Changing a nanobody against a Vibrio MarR regulator

The target is a MarR family winged helix-turn-helix transcriptional regulator from Vibrio: MSNLTQVIDRFYHDMAINDLRIMNGSLEQSKLSYHSILYLDIIMAYPGKYTASEIADLLMVARPAVTQKLNALEKLDLIKKVQCCNDKRKHYLYPNLETFPEKSQYNQTDNCVEAKLKEVYSQSELDKFCEILGFVGKLYKKIN

The starting binder is this nanobody, numbered sequentially rather than by an antibody scheme: EVQLVESGGGLVQAGGSLRLSCVASGITIANDYLAWYRQPPGNERDWVATIDDDETEYADSVKGRFTVSRDNAKNTLYLQMNSLEPEDTATYYCWDYDKRIWGQGTLVTVSS

A model of the two together, with the target as the first chain:
Amino acid sequence: MSNLTQVIDRFYHDMAINDLRIMNGSLEQSKLSYHSILYLDIIMAYPGKYTASEIADLLMVARPAVTQKLNALEKLDLIKKVQCCNDKRKHYLYPNLETFPEKSQYNQTDNCVEAKLKEVYSQSELDKFCEILGFVGKLYKKIN
Amino acid sequence: EVQLVESGGGLVQAGGSLRLSCVASGITIANDYLAWYRQPPGNERDWVATIDDDETEYADSVKGRFTVSRDNAKNTLYLQMNSLEPEDTATYYCWDYDKRIWGQGTLVTVSS
Repeated sequence: MSNLTQVIDRFYHDMAINDLRIMNGSLEQSKLSYHSILYLDIIMAYPGKYTASEIADLLMVARPAVTQKLNALEKLDLIKKVQCCNDKRKHYLYPNLETFPEKSQYNQTDNCVEAKLKEVYSQSELDKFCEILGFVGKLYKKIN
Repeated sequence: EVQLVESGGGLVQAGGSLRLSCVASGITIANDYLAWYRQPPGNERDWVATIDDDETEYADSVKGRFTVSRDNAKNTLYLQMNSLEPEDTATYYCWDYDKRIWGQGTLVTVSS
């Protein structure tokens, strides 16, 4: 009945609206741009894996733009840069877990969505949904 | 119960080898983005290696000495560590990015 492309497009728009509402409604996270949240999410997912230049390569973004964004996050105490023992020129990026209250609204929203899904769907259906959604994410990550 | 359990750590002489295992239970790790991290005493968890499908990446400090692999039939992630150095002493953790869970850690001590 529904076209997969249309469903994905609508989901993306709904997620973008949710992100904007959270960012605009949060007094404690009021200065983070959408791009800043995305950088923070990457660093949280891959603690200690990337330098600034590796983030630039990963996202295909100019290094000065990445550096500017990371410096802003560091000034807000949301990340820290840790010097590599084997190469003093390299600094790896870590989340600062002690200053992580801005994720609470996203976590609350995700918990509510999960609870609603469990009310409507069986565990078997949700397991399959997770499998399919994970695969879609991998496709988007690799195609471009 | 969902968990990742590391094993294979221990005391080894510099220049030696160890093979670490991370066994998943309550979940399947096939096709997940998996990684090894290590935490030297008094330090942050440092990224060591990643495996995504059959593609692998390594931290510069371990390239050529460490090999990450997985056996989907055994639901297990491995780290083969060769030419160990005292600087490799750390607690080693596995990380499943897709499920956002850490293992409990296994201690590796490399004596000079």

Every structure and binding outcome here is a computer prediction, not a measurement.

Round 1 tries Y33W in the binder's CDR1 loop. Here's my read on it: probably a loss in predicted affinity. The original tyrosine rests against target Y46 and hydrogen bonds to target K49. With tryptophan, the model can't place the binder reliably, perhaps because the larger ring fits poorly and lacks the hydroxyl. The parent sequence, meaning the best design so far, stays as it is.

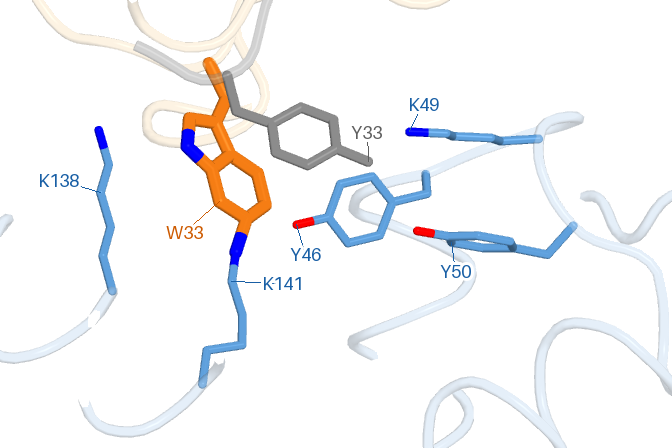
Y33W near target Y46 and K49, with the old side chain in gray, the new one in orange and target residues in blue. Here and below, any dashes link polar atoms that lie close in one sampled model; the text follows the consensus of the predictions, so the two can differ.

Round 2 tries Y33E. Note that this change is expected to strengthen the complex. Glutamate gives up the hydrogen bond to target K49, but still lies against target Y46, now hydrogen bonds to it, and forms a salt bridge with target K141. Elsewhere, binder R100 gains a salt bridge to target D41. A flexible acid seems well suited to a spot between a tyrosine and a lysine. E33 joins the parent sequence.

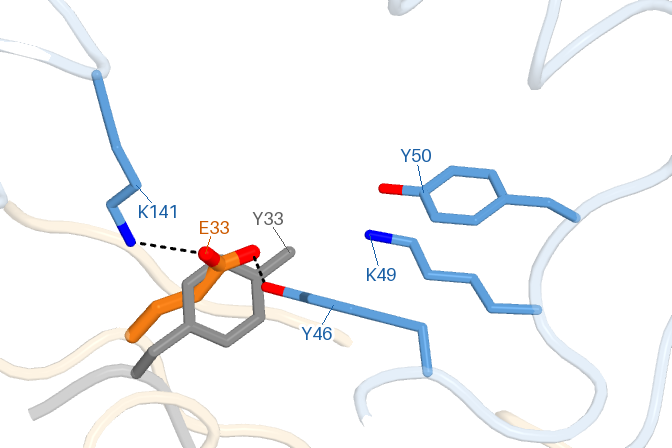
Y33E with target Y46, K49 and K141.

Round 3 makes D52E in CDR2. Taken on its own, it appears binding-neutral in the prediction. The aspartate pairs with target K138 and K142, while the longer glutamate pairs with K141 instead. With several lysines nearby, the acid may simply be trading partners. The parent sequence keeps D52.

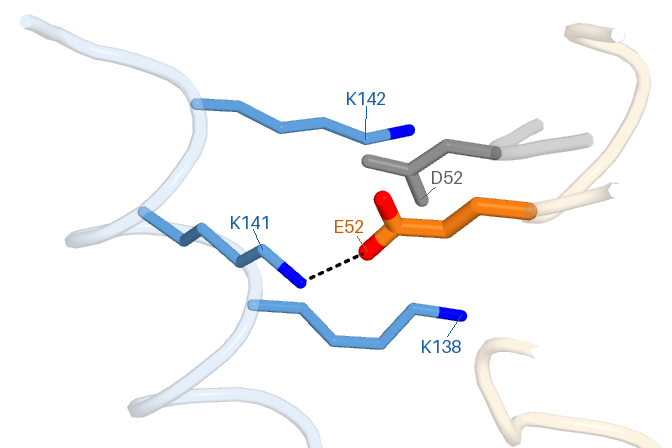
D52E beside target K138, K141 and K142.

For round 4, consider E33Y with D53E in CDR2. Relative to the parent sequence, predicted affinity is lowered. Tyrosine recovers its hydrogen bond to target K49 but loses the one to Y46 and the salt bridge to K141. Binder E53 holds target K142 but lets go of K138, and binder W95 loses touch with target A45. Since this undoes round 2, position 33 is the likelier cause. Neither change is kept.

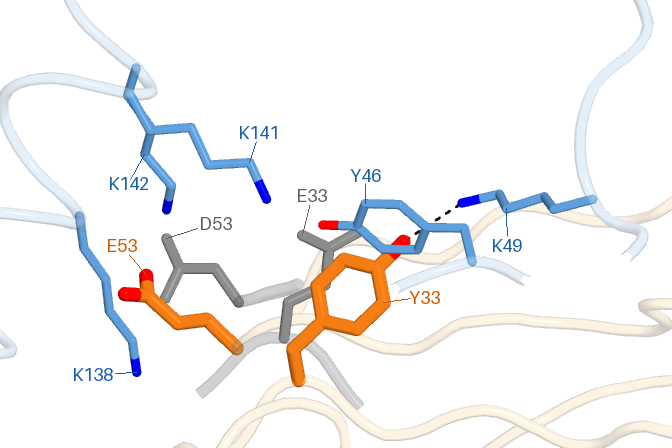
E33Y and D53E with target Y46, K49, K138, K141 and K142.

Round 5 combines E33K with R100E in CDR3. My read is probably a large loss in predicted affinity. No dependable bound structure emerges. In the parent sequence, E33 pairs with target K141 and R100 with target D41, so each reversal would set like charges together. Repulsion is a plausible explanation, though either change could be responsible, and both are dropped.

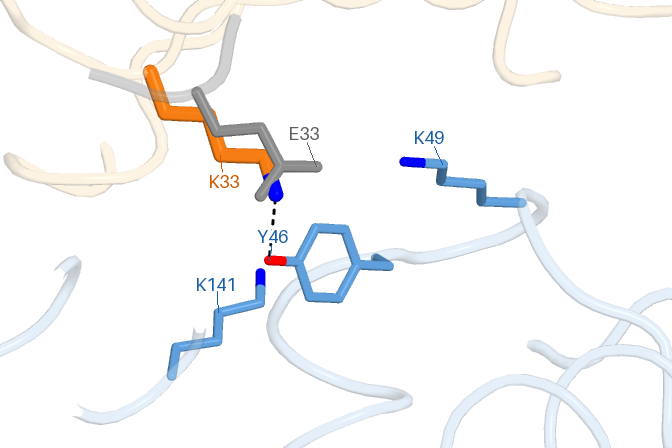
E33K near target Y46, K49 and K141.

Round 6 pairs T50P in CDR2 with R100F. These are expected to weaken the complex greatly. The model again fails to settle on a binding arrangement. Binder T50 only grazes target K49, but proline could distort the backbone there, and phenylalanine can't replace arginine's salt bridge to target D41. The parent sequence stands.

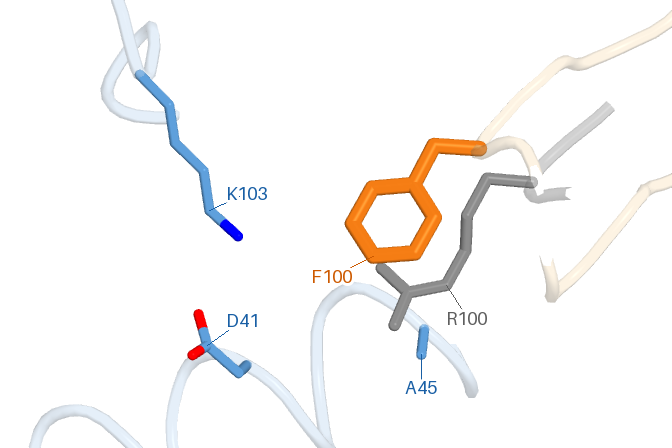
R100F near target D41 and A45.

Round 7 brings T50Y and E55W, both in CDR2. Taken together, they appear to disfavor binding in the model. The tyrosine settles against target K49, while position 55 has no lasting contact before or after. Binder W95 shifts from target A45 to P47, and binder E44 picks up target V82. These contacts don't clearly explain the loss, though removing an acid near a lysine-rich surface may contribute. Both changes are discarded.

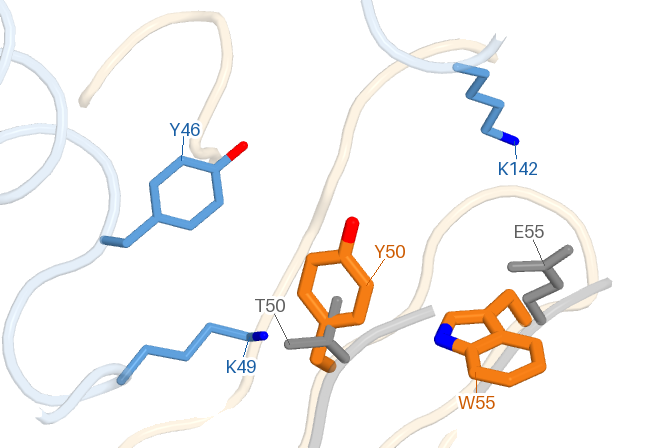
T50Y and E55W with target Y46, K49 and K142.

In round 8, consider D53E alone. Predicted affinity is neither appreciably raised nor lowered. The aspartate's salt bridges to target K138 and K142 fade to glancing contacts, which suggests they contribute little. This also supports blaming E33Y in round 4. D53 stays for now.

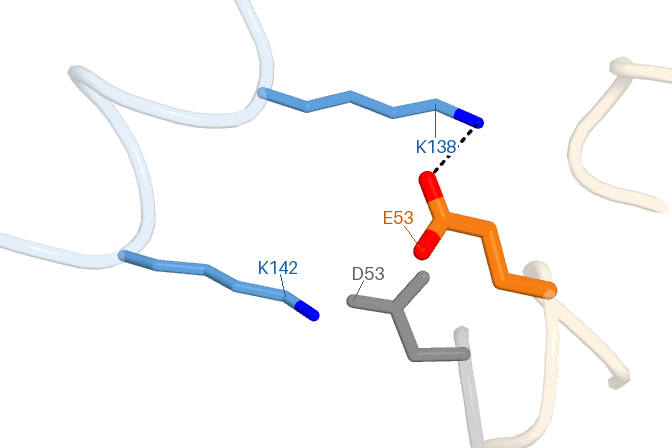
D53E beside target K138 and K142.

Round 9 tries D32E in CDR1 with R100Y. Here's my read: probably a loss in predicted affinity. Neither acid at position 32 engages the target consistently. Binder Y100 lies against target M44 and A45, but offers D41 a hydrogen bond in place of a salt bridge.

Elsewhere, binder E44, E55 and W95 gain contacts with target V82, K142 and P47, respectively, while binder N31, D53 and D60 lose their bonds to target K138, K142 and K90. The missing charge at 100 may matter, but the effects are tangled. The parent sequence is unchanged.

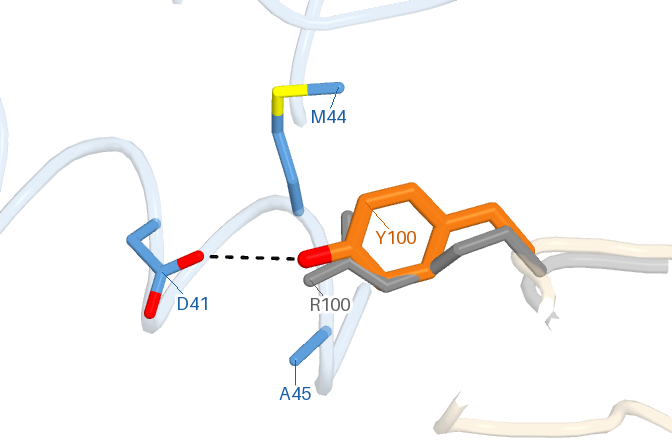
R100Y with target D41, M44 and A45, with the old binder overlaid on the new pose.

Round 10 combines T50Q and D53E. Note that the pair is expected to leave the complex about as strong as before. Glutamine reaches target K49 with a hydrogen bond, and binder E53 keeps the salt bridge to target K142 but not K138. Since D53E alone is neutral, the new hydrogen bond seems to add little. Neither change is adopted.

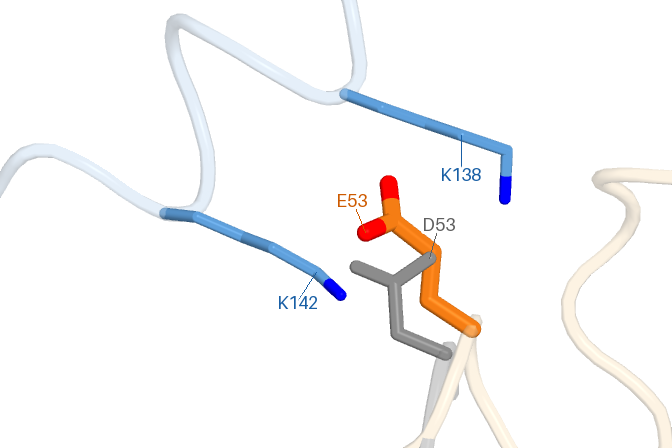
D53E with target K138 and K142.

Round 11 makes D52A and R100F. Together they appear to disfavor binding strongly in the prediction. The model offers no trustworthy complex. The changes remove the charges that pair binder D52 with target K138 and K142, and binder R100 with target D41. R100F is shared with round 6, making it a suspect, but it is never tested alone. Both are set aside.

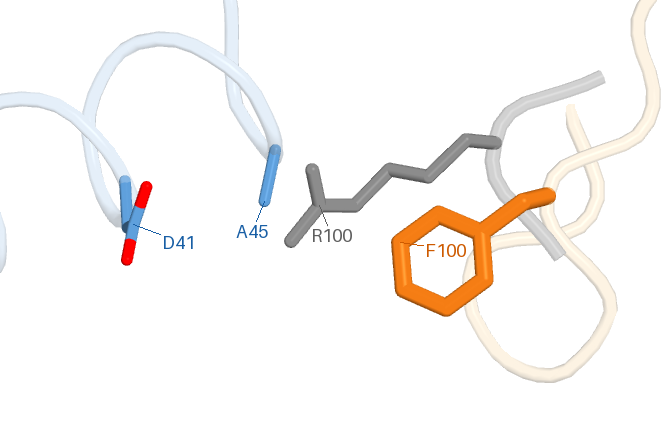
R100F beside target D41 and A45.

For round 12, consider E33D with E57W in CDR2. Against the parent sequence, predicted affinity is sharply lowered. The binder's placement becomes too uncertain to read contacts from. Aspartate may be too short to reach both target Y46 and K141, and tryptophan can't maintain binder E57's salt bridge to target K49. Either could be costly, and both glutamates remain.

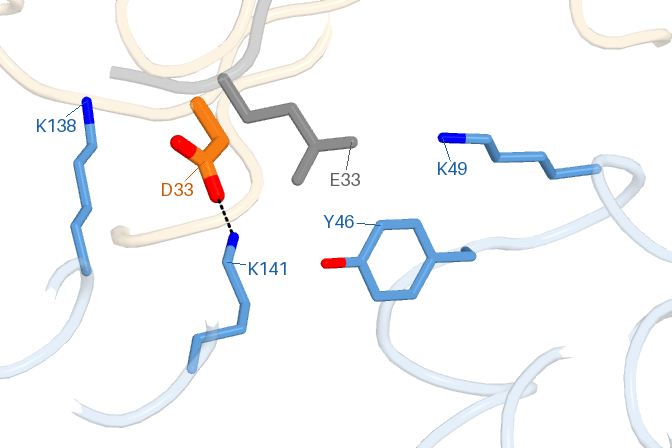
E33D near target Y46, K49, K138 and K141.

Round 13 changes CDR3 with Y97V and D98N. My read is probably a large gain in predicted affinity. Valine sits against target A45 and Y46, just as tyrosine does. Binder D98 only brushes target K141, and asparagine makes no persistent contact.

Binder E44, E55 and W95 make the same gains as in round 9, and binder D53 and D60 suffer the same losses, so those shifts don't explain the opposite result. A compact side chain at 97 may seat the loop better, or removing the charge at 98 may help. Both changes enter the parent sequence.

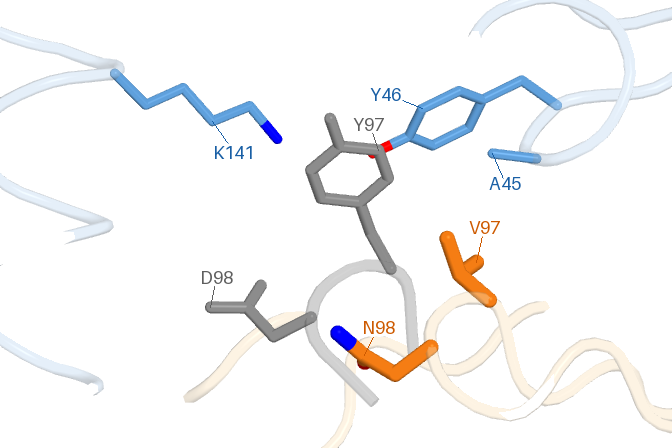
Y97V and D98N with target A45, Y46 and K141.

Round 14 tries V97L with R100Y. The pair is expected to weaken the complex. Leucine keeps the contacts with target A45 and Y46, but binder W95 loses its nonpolar contact with A45, possibly through crowding. Binder Y100 touches target M44 and A45 without the salt bridge to D41. As in round 9, the extra contact with M44 doesn't rescue the design. V97 and R100 stay.

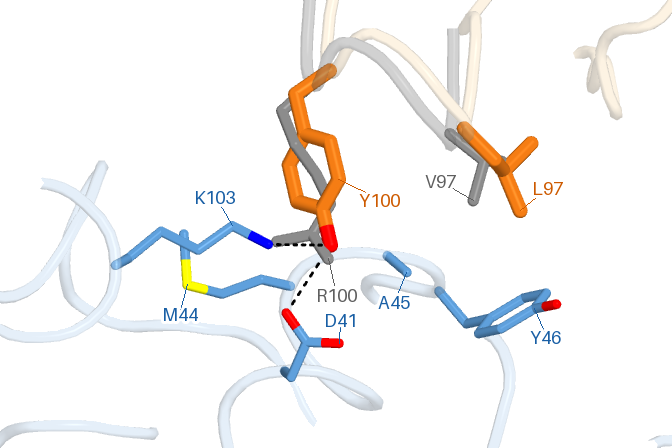
V97L and R100Y with target D41, M44, A45 and Y46.

Round 15 makes D53R and E55D in CDR2. Taken as a pair, they appear to favor binding in the model. Arginine gives up the salt bridge to target K138, but lies along F135 and K138 and hydrogen bonds to the backbone of target E131. Binder D55 pairs with target K138, where E55 pairs with K142.

Binder D52 trades its salt bridge with target K138 for a backbone hydrogen bond and close contact, and binder N31 meets target E131. The loop seems to fit this helix more snugly, with arginine supplying reach and D55 the negative charge. Both changes are carried forward.

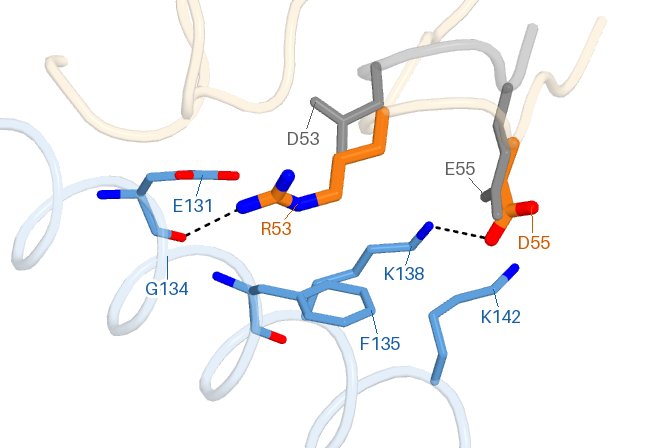
D53R and E55D with target E131, F135, K138 and K142.

In round 16, consider N31W in CDR1 with K99N in CDR3. Predicted affinity is essentially level with the parent sequence. Tryptophan leans on target E131 as asparagine does, and position 99 stays clear of any regular contact. The bigger ring apparently finds no new partner, and neither change is kept.

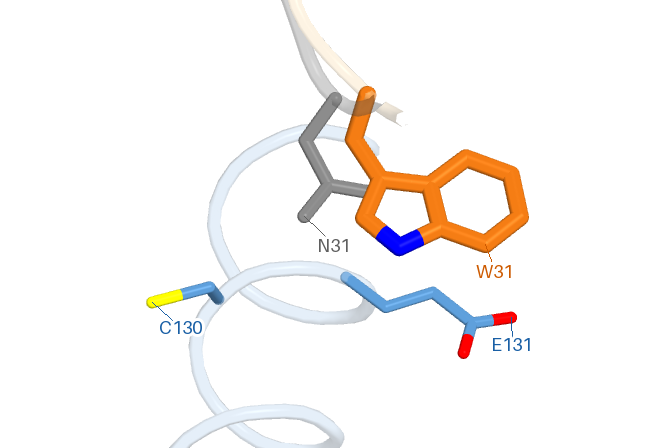
N31W beside target C130 and E131.

Round 17 pairs D54T in CDR2 with R100N. Here's my read: probably a large loss in predicted affinity. Position 54 makes only faint contact, with target K138 before and F135 and K142 after. Binder N100 loses hold of target D41 and A45, and the whole nanobody shifts.

Binder E33 parts from target K141, and binder Y37 from its nonpolar contact with target P47. New salt bridges, from binder D52 to target K138 and binder R53 to target E131, don't compensate. R100 may be anchoring the orientation, although D54T can't be ruled out. Both changes are dropped.

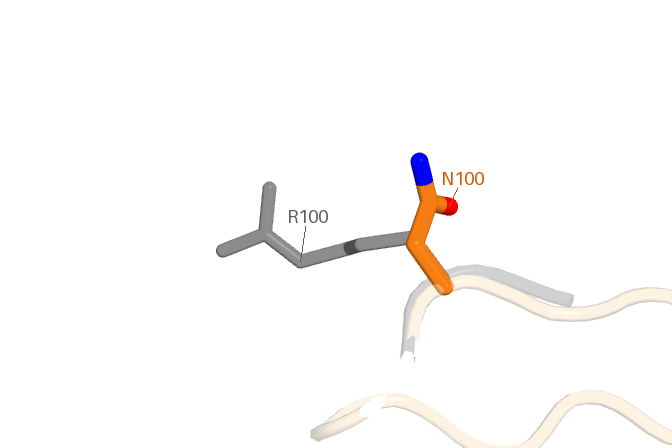
R100N, with the old binder overlaid on the new pose and no target residue close enough to draw.

The best design overall comes from round 15 and carries Y33E, D53R, E55D, Y97V and D98N. It is predicted to bind far better than the start, with a confidently modelled interface.

Its sequence is: EVQLVESGGGLVQAGGSLRLSCVASGITIANDELAWYRQPPGNERDWVATIDRDDTEYADSVKGRFTVSRDNAKNTLYLQMNSLEPEDTATYYCWDVNKRIWGQGTLVTVSS

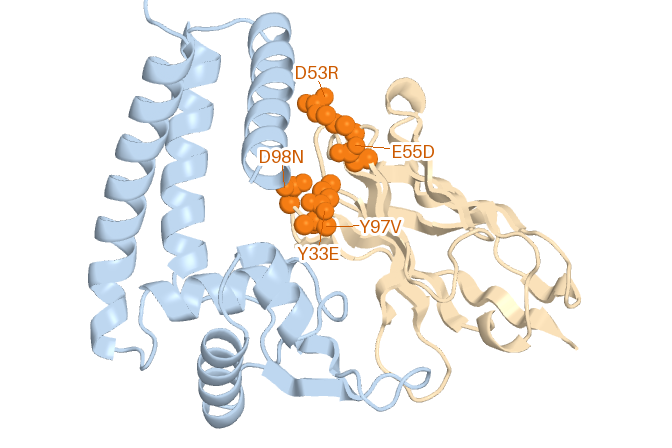
The final complex, with the target in pale blue, the binder in pale orange and side chains that differ from the start as orange spheres.

So what does this target want? The predictions favor a binder that covers target A45, Y46 and P47 and matches the charges around them. Binder Y37, W95 and W102 meet P47, while a compact valine at 97, introduced alongside neutral N98, sits against A45 and Y46. Glutamate at 33 has the clearest support, linking target Y46 and K141. Arginine at 100 pairs with target D41, and every design replacing it fares worse, though always with another change present.

In CDR2, the predictions favor long R53 together with short, acidic D55 against the target helix bearing E131, F135 and K138, with D52 close by and E57 facing target K49. The framework also takes part, although it goes untested: binder E44 and D60 pair with target K80 and K90, binder R45 and D46 hydrogen bond to target Y94, and binder W47 rests against target K49.

The predictions argue against aromatic rings at 33 and, less directly, against reversing the charges at 33 and 100, giving up R100 or enlarging V97. Designs that add rings at 31, 50, 55 or 57 show no predicted benefit, and an extra contact is no guarantee of a better predicted binder.